# Minibinder design against a Saccharomycetaceae rhodanese domain-containing protein

The target is a rhodanese domain-containing protein from Saccharomycetaceae.

Target sequence: MAGQSGFWKSVSDAWNGVPVAGGDDGSRSGDDGGSGAPLPEVDFDAVCQSVRDGSAVIVDVREPAEYSVVSIPGSLNVPYTSHPDAMALQPHEFEQILGVTKPPTEGRRLVFMCASGMRANRAARVAKSAGYSDVAVYKGSMNDWVSRGGNKMKL

Starting binder sequence: PLSEEDRRLFLALAMSFLIDVVVENAEELEREGKSVEEQVREFIRAQPEGVLDLMEFLMREKIAPNASEEEKEELVEEVKEMIRRLAQ

All structures and outcomes described here are computed predictions, not laboratory measurements.

## 1. V79L

With V79L in place, the binder is predicted to outbind the starting design. Position 79, in the binder's fourth helix, makes no lasting contact with the target as either valine or leucine. Elsewhere, binder D6 gains a salt bridge to target K152, binder L9 and V23 reach target V146 and T81 respectively, and binder E24 leaves target V20. The effect is presumably indirect, perhaps because leucine suits a helix better than valine does. This variant becomes the working design.

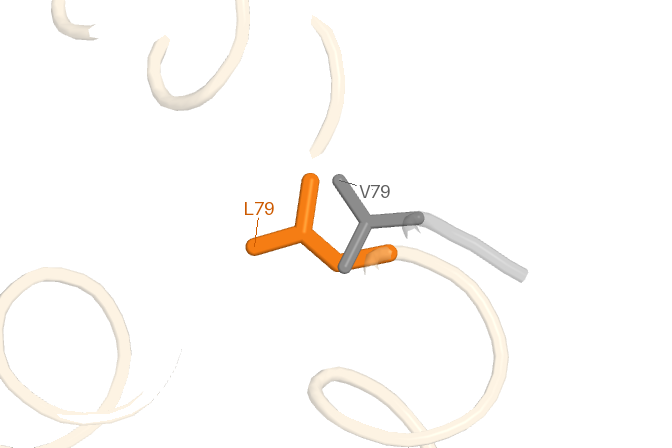
V79L, with no target residue near enough to draw; close-ups show the old side chain in gray, the new one in orange and target residues in blue. The close-ups each come from a single predicted structure, whose polar contacts are dashed; only those that persist from model to model count as bonds in the text.

## 2. L13Y

Following L13Y, the complex shows severely impaired predicted binding. In the binder's first helix, L13 rests against target M142 and V146, a hydrophobic patch well suited to leucine. With tyrosine, the binder has no reliable placement on the target. The larger, rigid ring probably does not fit, and L13 stays.

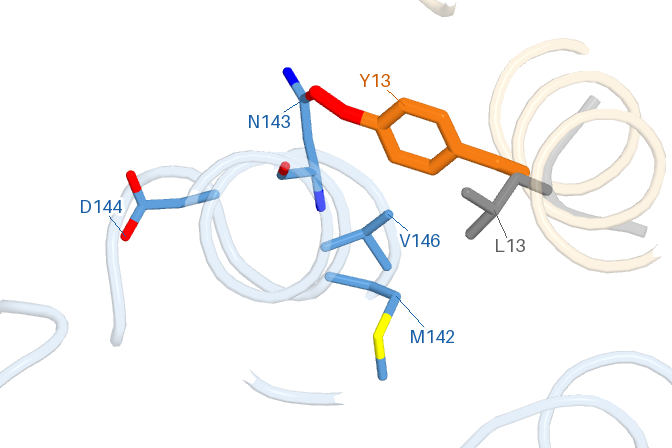
L13Y with target M142, N143, D144 and V146.

## 3. D6E

D6E appears neutral for predicted binding. Binder D6, early in the first helix, forms a salt bridge with target K152, whereas the longer glutamate finds no regular partner. The binder also repositions: its D20 gains target A115, while its L54 loses target F7 and V11. The salt bridge seems dispensable, but the change offers no advantage and is not kept.

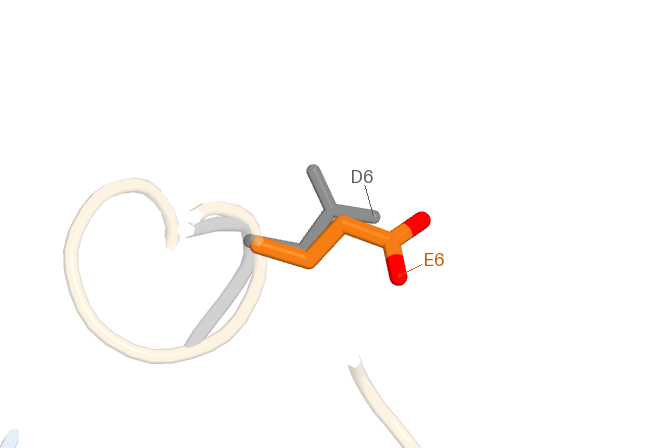
D6E, with the old binder overlaid on the new pose and no target residue near enough to draw.

## 4. S16D

S16D probably makes a far worse binder, according to the prediction. Binder S16, in the first helix, hydrogen-bonds to target E66 and makes a backbone hydrogen bond with target R119. The aspartate variant cannot be placed with confidence. A bigger side chain likely crowds this site, and a negative charge beside E66 may add repulsion. The working design retains serine.

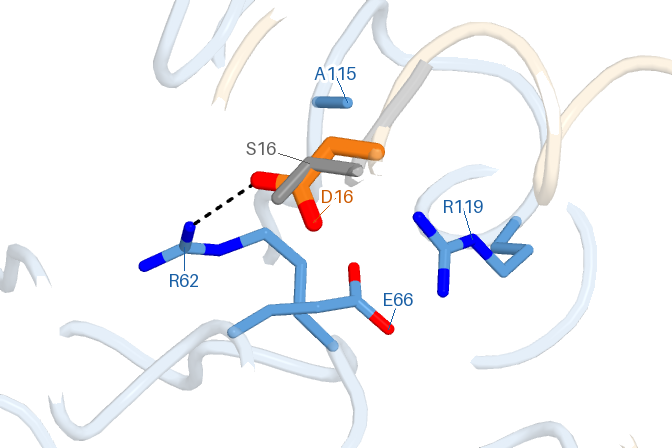
S16D with target R62, E66, A115 and R119.

## 5. D53Y

The D53Y variant's predicted affinity for the target decreases. Binder D53, in the third helix, lies against target W8. Tyrosine might seem a natural partner for tryptophan, but it holds no contact with the target, and the binder moves. The ring may be too bulky to take the aspartate's place. The change is dropped.

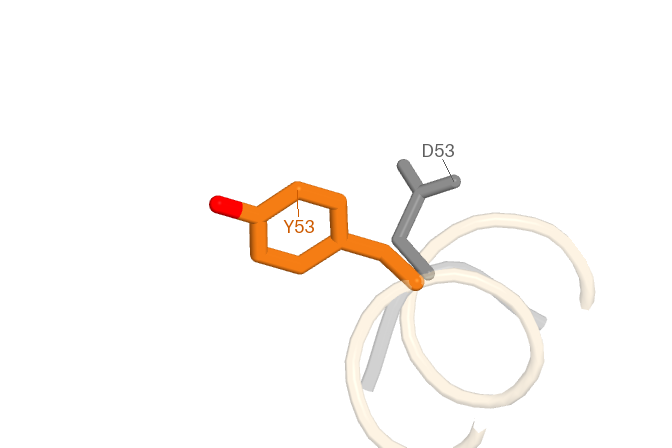
D53Y, with the old binder overlaid on the new pose and no target residue near enough to draw.

## 6. L54Y

A binder carrying L54Y is expected to underperform the working design. Binder L54, also in the third helix, nestles against the hydrophobic target residues F7 and V11. Tyrosine keeps neither contact, and the pose changes. This surface seems to prefer a compact aliphatic group to a ring with a polar tip, so leucine remains.

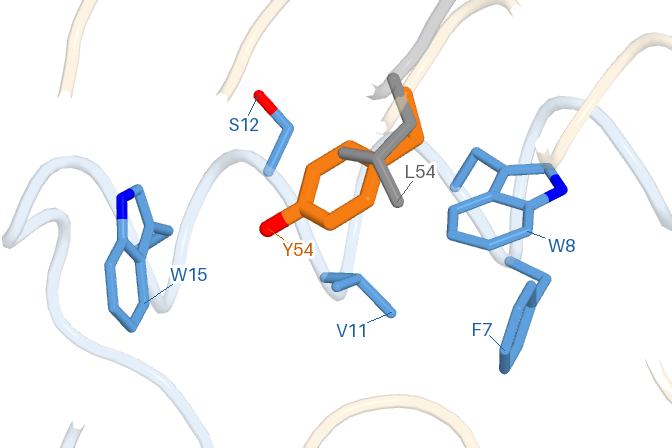
L54Y with target F7, W8, V11, S12 and W15.

## 7. F10R

After F10R, the modelled complex shows improved binding. Binder F10, in the first helix, has no persistent target contact, and arginine only grazes target V146 as the binder settles into a different position. So light a touch hardly explains the gain. Removing an aromatic ring that does no work at the interface may be what helps. F10R joins V79L in the working design.

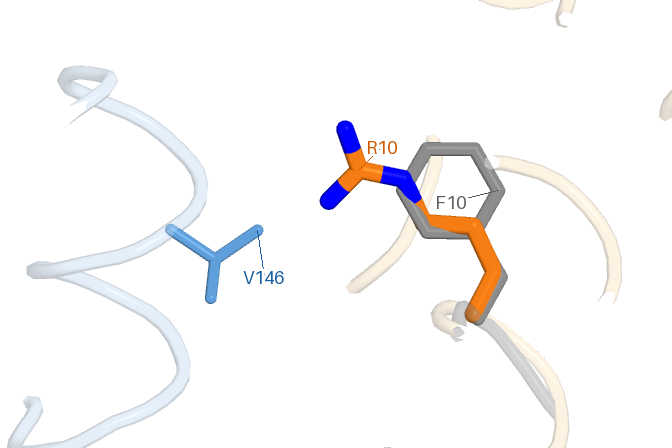
F10R with target V146, the old binder overlaid on the new pose.

## 8. Q47P

Q47P appears to compromise predicted binding severely. Position 47 lies in the loop between the binder's second and third helices, and neither the working design's glutamine nor proline is in regular contact with the target. The binder nevertheless shifts, and its V23 loses target T81. Proline restricts the backbone and may force a loop shape that misaligns the helices. It is not adopted.

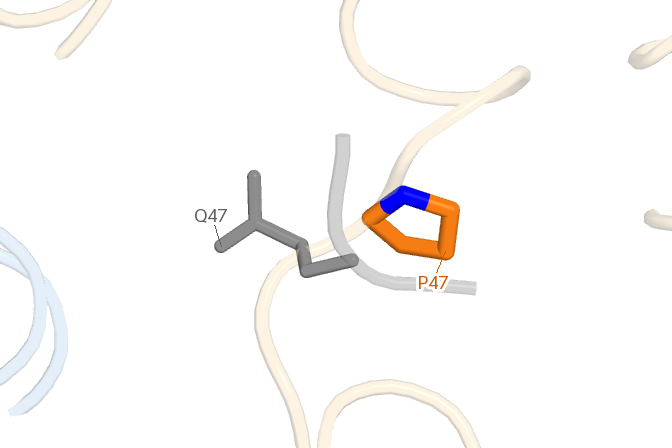
Q47P, with the old binder overlaid on the new pose and no target residue near enough to draw.

## 9. V23Q

The prediction marks V23Q as a probable loss in binding. Binder V23, in the first helix, fits against target Y80, T81 and R119. Glutamine keeps T81 and R119 but gives up Y80, and the pose moves. A short hydrophobic side chain likely meets the tyrosine better than a long polar one, and V23 stays.

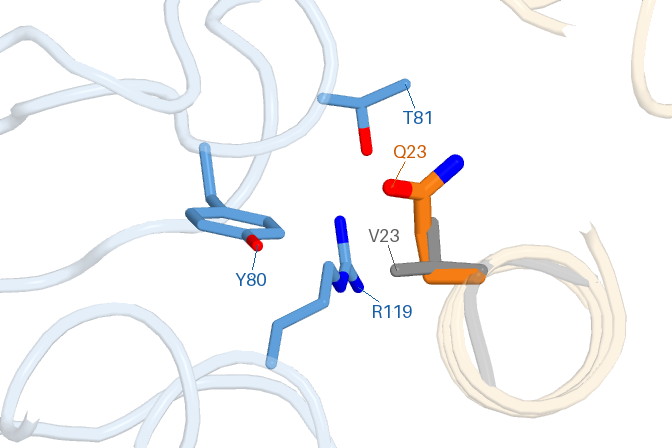
V23Q with target Y80, T81 and R119, the old binder overlaid on the new pose.

## 10. R10V

The R10V variant's computed affinity is essentially maintained. Valine gives up the faint contact between binder R10 and target V146 and makes none of its own. This suggests that the benefit of F10R comes from replacing phenylalanine, with little need for arginine's charge or reach. The working design keeps R10.

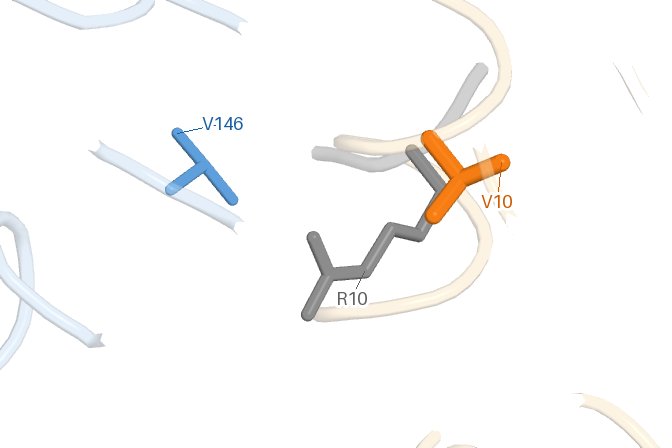
R10V with target V146.

## 11. S16N

With S16N included, the binder is predicted to fall far short of the working design. Binder S16 sits snugly against target E66 and hydrogen-bonds to it, alongside the backbone bond to target R119. Asparagine, like aspartate, leaves the binder without a dependable pose. Because asparagine is uncharged, repulsion cannot account for both results, and lack of room is the likelier shared cause. Serine is retained.

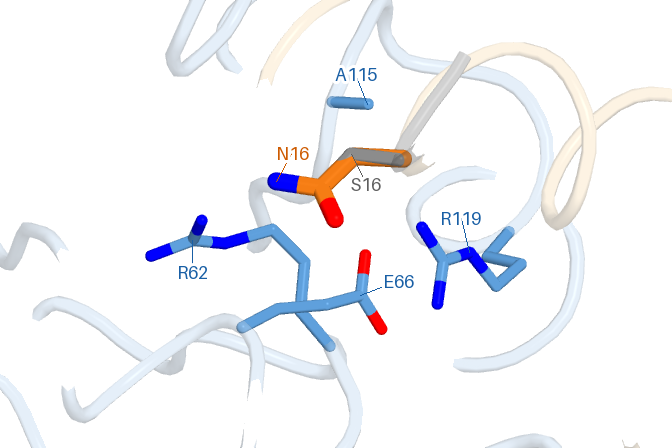
S16N with target R62, E66, A115 and R119, the variant overlaid on the earlier design's pose.

## 12. Q47N

Following Q47N, predicted binding is about unchanged. The binder's loop glutamine has no lasting target contact, and the shorter asparagine merely brushes target Q4. Exchanging one amide for another probably leaves the loop much as it is. The change is not carried forward.

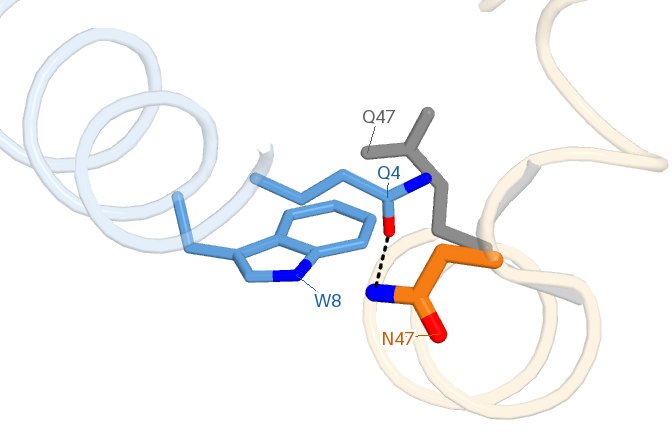
Q47N with target Q4 and W8, the old binder overlaid on the new pose.

## 13. Q47G

Q47G appears to boost predicted binding. Glycine, like the glutamine it replaces, makes no steady contact with the target, but the binder reseats. Binder F17 gains target A14 and M118, and binder F57 gains target V11. Meanwhile binder L13 leaves target M142, and binder S16 lies less closely against target E66 while keeping its hydrogen bond.

With proline unfavorable and asparagine neutral here, backbone freedom is a plausible explanation: a more flexible loop may let the first and third helices sit better on the target. Q47G enters the working design.

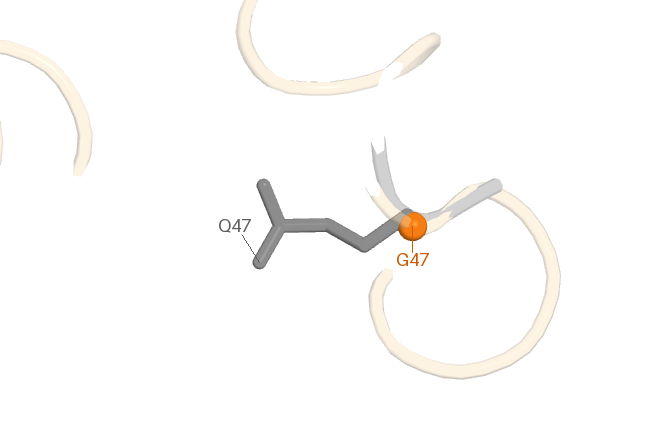
Q47G, with the old binder overlaid on the new pose and no target residue near enough to draw.

## 14. L13I

L13I is modelled as a probable step down in binding. Binder L13 contacts target V146, and isoleucine keeps that contact and adds target N143. In the altered pose, binder D6 pairs with target K152 and binder F17 trades target M118 for A115 and N143. Binder A12 loses target V69, and binder F57 loses target W8. Together with L13Y, this suggests that the site is sensitive to shape, since even leucine's isomer disturbs the surrounding fit. L13 remains.

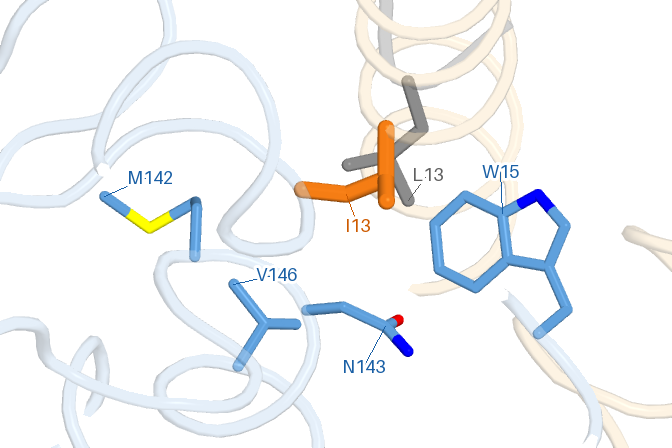
L13I with target W15, M142, N143 and V146.

## 15. F17V

The F17V variant's expected affinity drops. From the first helix, binder F17 spans target A14, W15, S116 and M118, whereas valine reaches only W15. Binder L13, E24 and N25 pick up target M142, A14 and F7 respectively, but binder A12, V23 and F57 lose target V69, T81 and V11. Valine is probably too small to fill the space the ring occupies, and phenylalanine is kept.

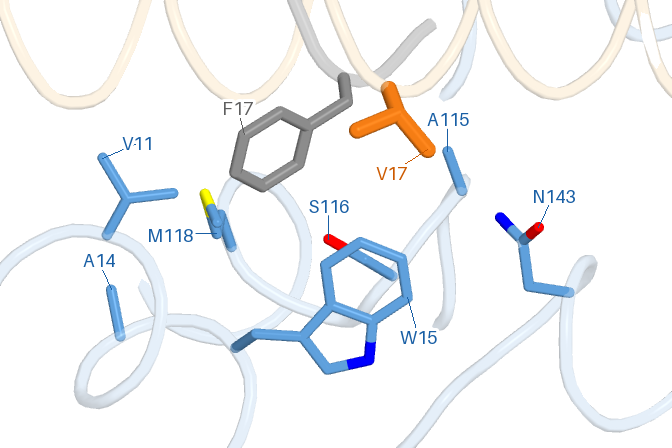
F17V with target V11, A14, W15, A115, S116, M118 and N143.

## 16. L58K

When L58K is present, the binder is predicted to trail the working design. Binder L58, in the third helix, covers target V11 and W15, and lysine holds neither. The binder shifts, with its L13, L18 and V21 gaining target M142, V11 and S10, while its F17, V23 and V36 lose target M118, T81 and E63. A charged side chain is likely a poor match for this nonpolar surface. The change is discarded.

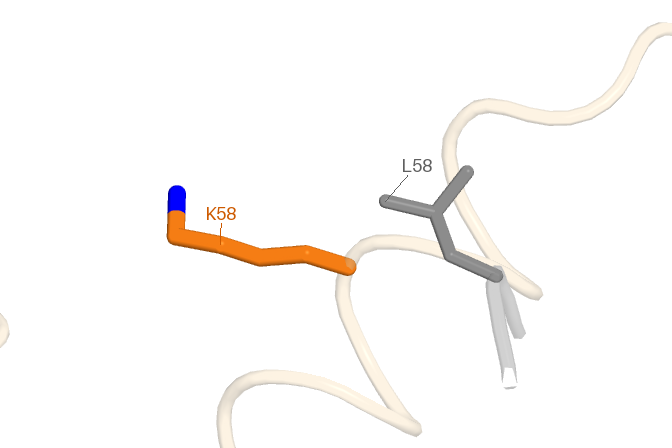
L58K, with the old binder overlaid on the new pose and no target residue near enough to draw.

## 17. E27R

After E27R, the complex shows greatly weakened predicted binding. Position 27 is in the loop after the binder's first helix, and neither side chain keeps a target contact. Binder L13, F17 and V21 gain target M142, V11 and F7, while binder F57 loses target W8 and V11, and binder L58 loses V11. These rearrangements do not clearly explain so large a drop, although reversing the charge could act at a distance. E27 stays.

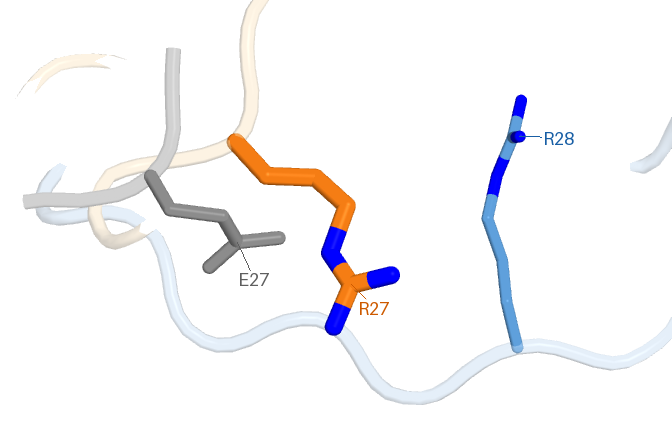
E27R with target R28.

## The final design

The best design combines V79L+F10R+Q47G. It is predicted to bind far better than the starting design, with a confidently modelled interface.

Final binder sequence: PLSEEDRRLRLALAMSFLIDVVVENAEELEREGKSVEEQVREFIRAGPEGVLDLMEFLMREKIAPNASEEEKEELVEELKEMIRRLAQ

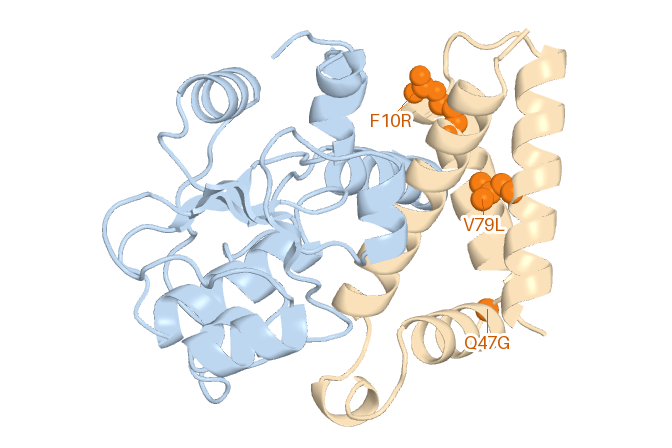
The whole final complex, with the target in pale blue, the binder in pale orange and side chains that differ from the start as orange spheres.

## What this target wants from a binder

The predictions favor a first helix with closely fitted side chains: leucine at binder position 13 against target V146, a small serine at 16 bonding to target E66, a large hydrophobic ring at 17 between target W15 and M118, and a compact valine at 23 against target Y80 and T81. In the final model, binder D20 also hydrogen-bonds to target S116 and pairs with R119, and binder E24 pairs with target R122, though neither acid is varied here.

On the third helix, the predictions favor nonpolar cover for target W8, V11 and W15, supplied by binder L54, F57 and L58. At the margins, the gains come from leucine at binder position 79, a non-aromatic residue at 10 and a flexible glycine at 47, all with little or no direct contact.

The predictions disfavor tyrosine at binder positions 13, 53 and 54, isoleucine at 13, larger side chains at 16, a small one at 17, glutamine at 23, lysine at 58, proline at 47 and arginine at 27.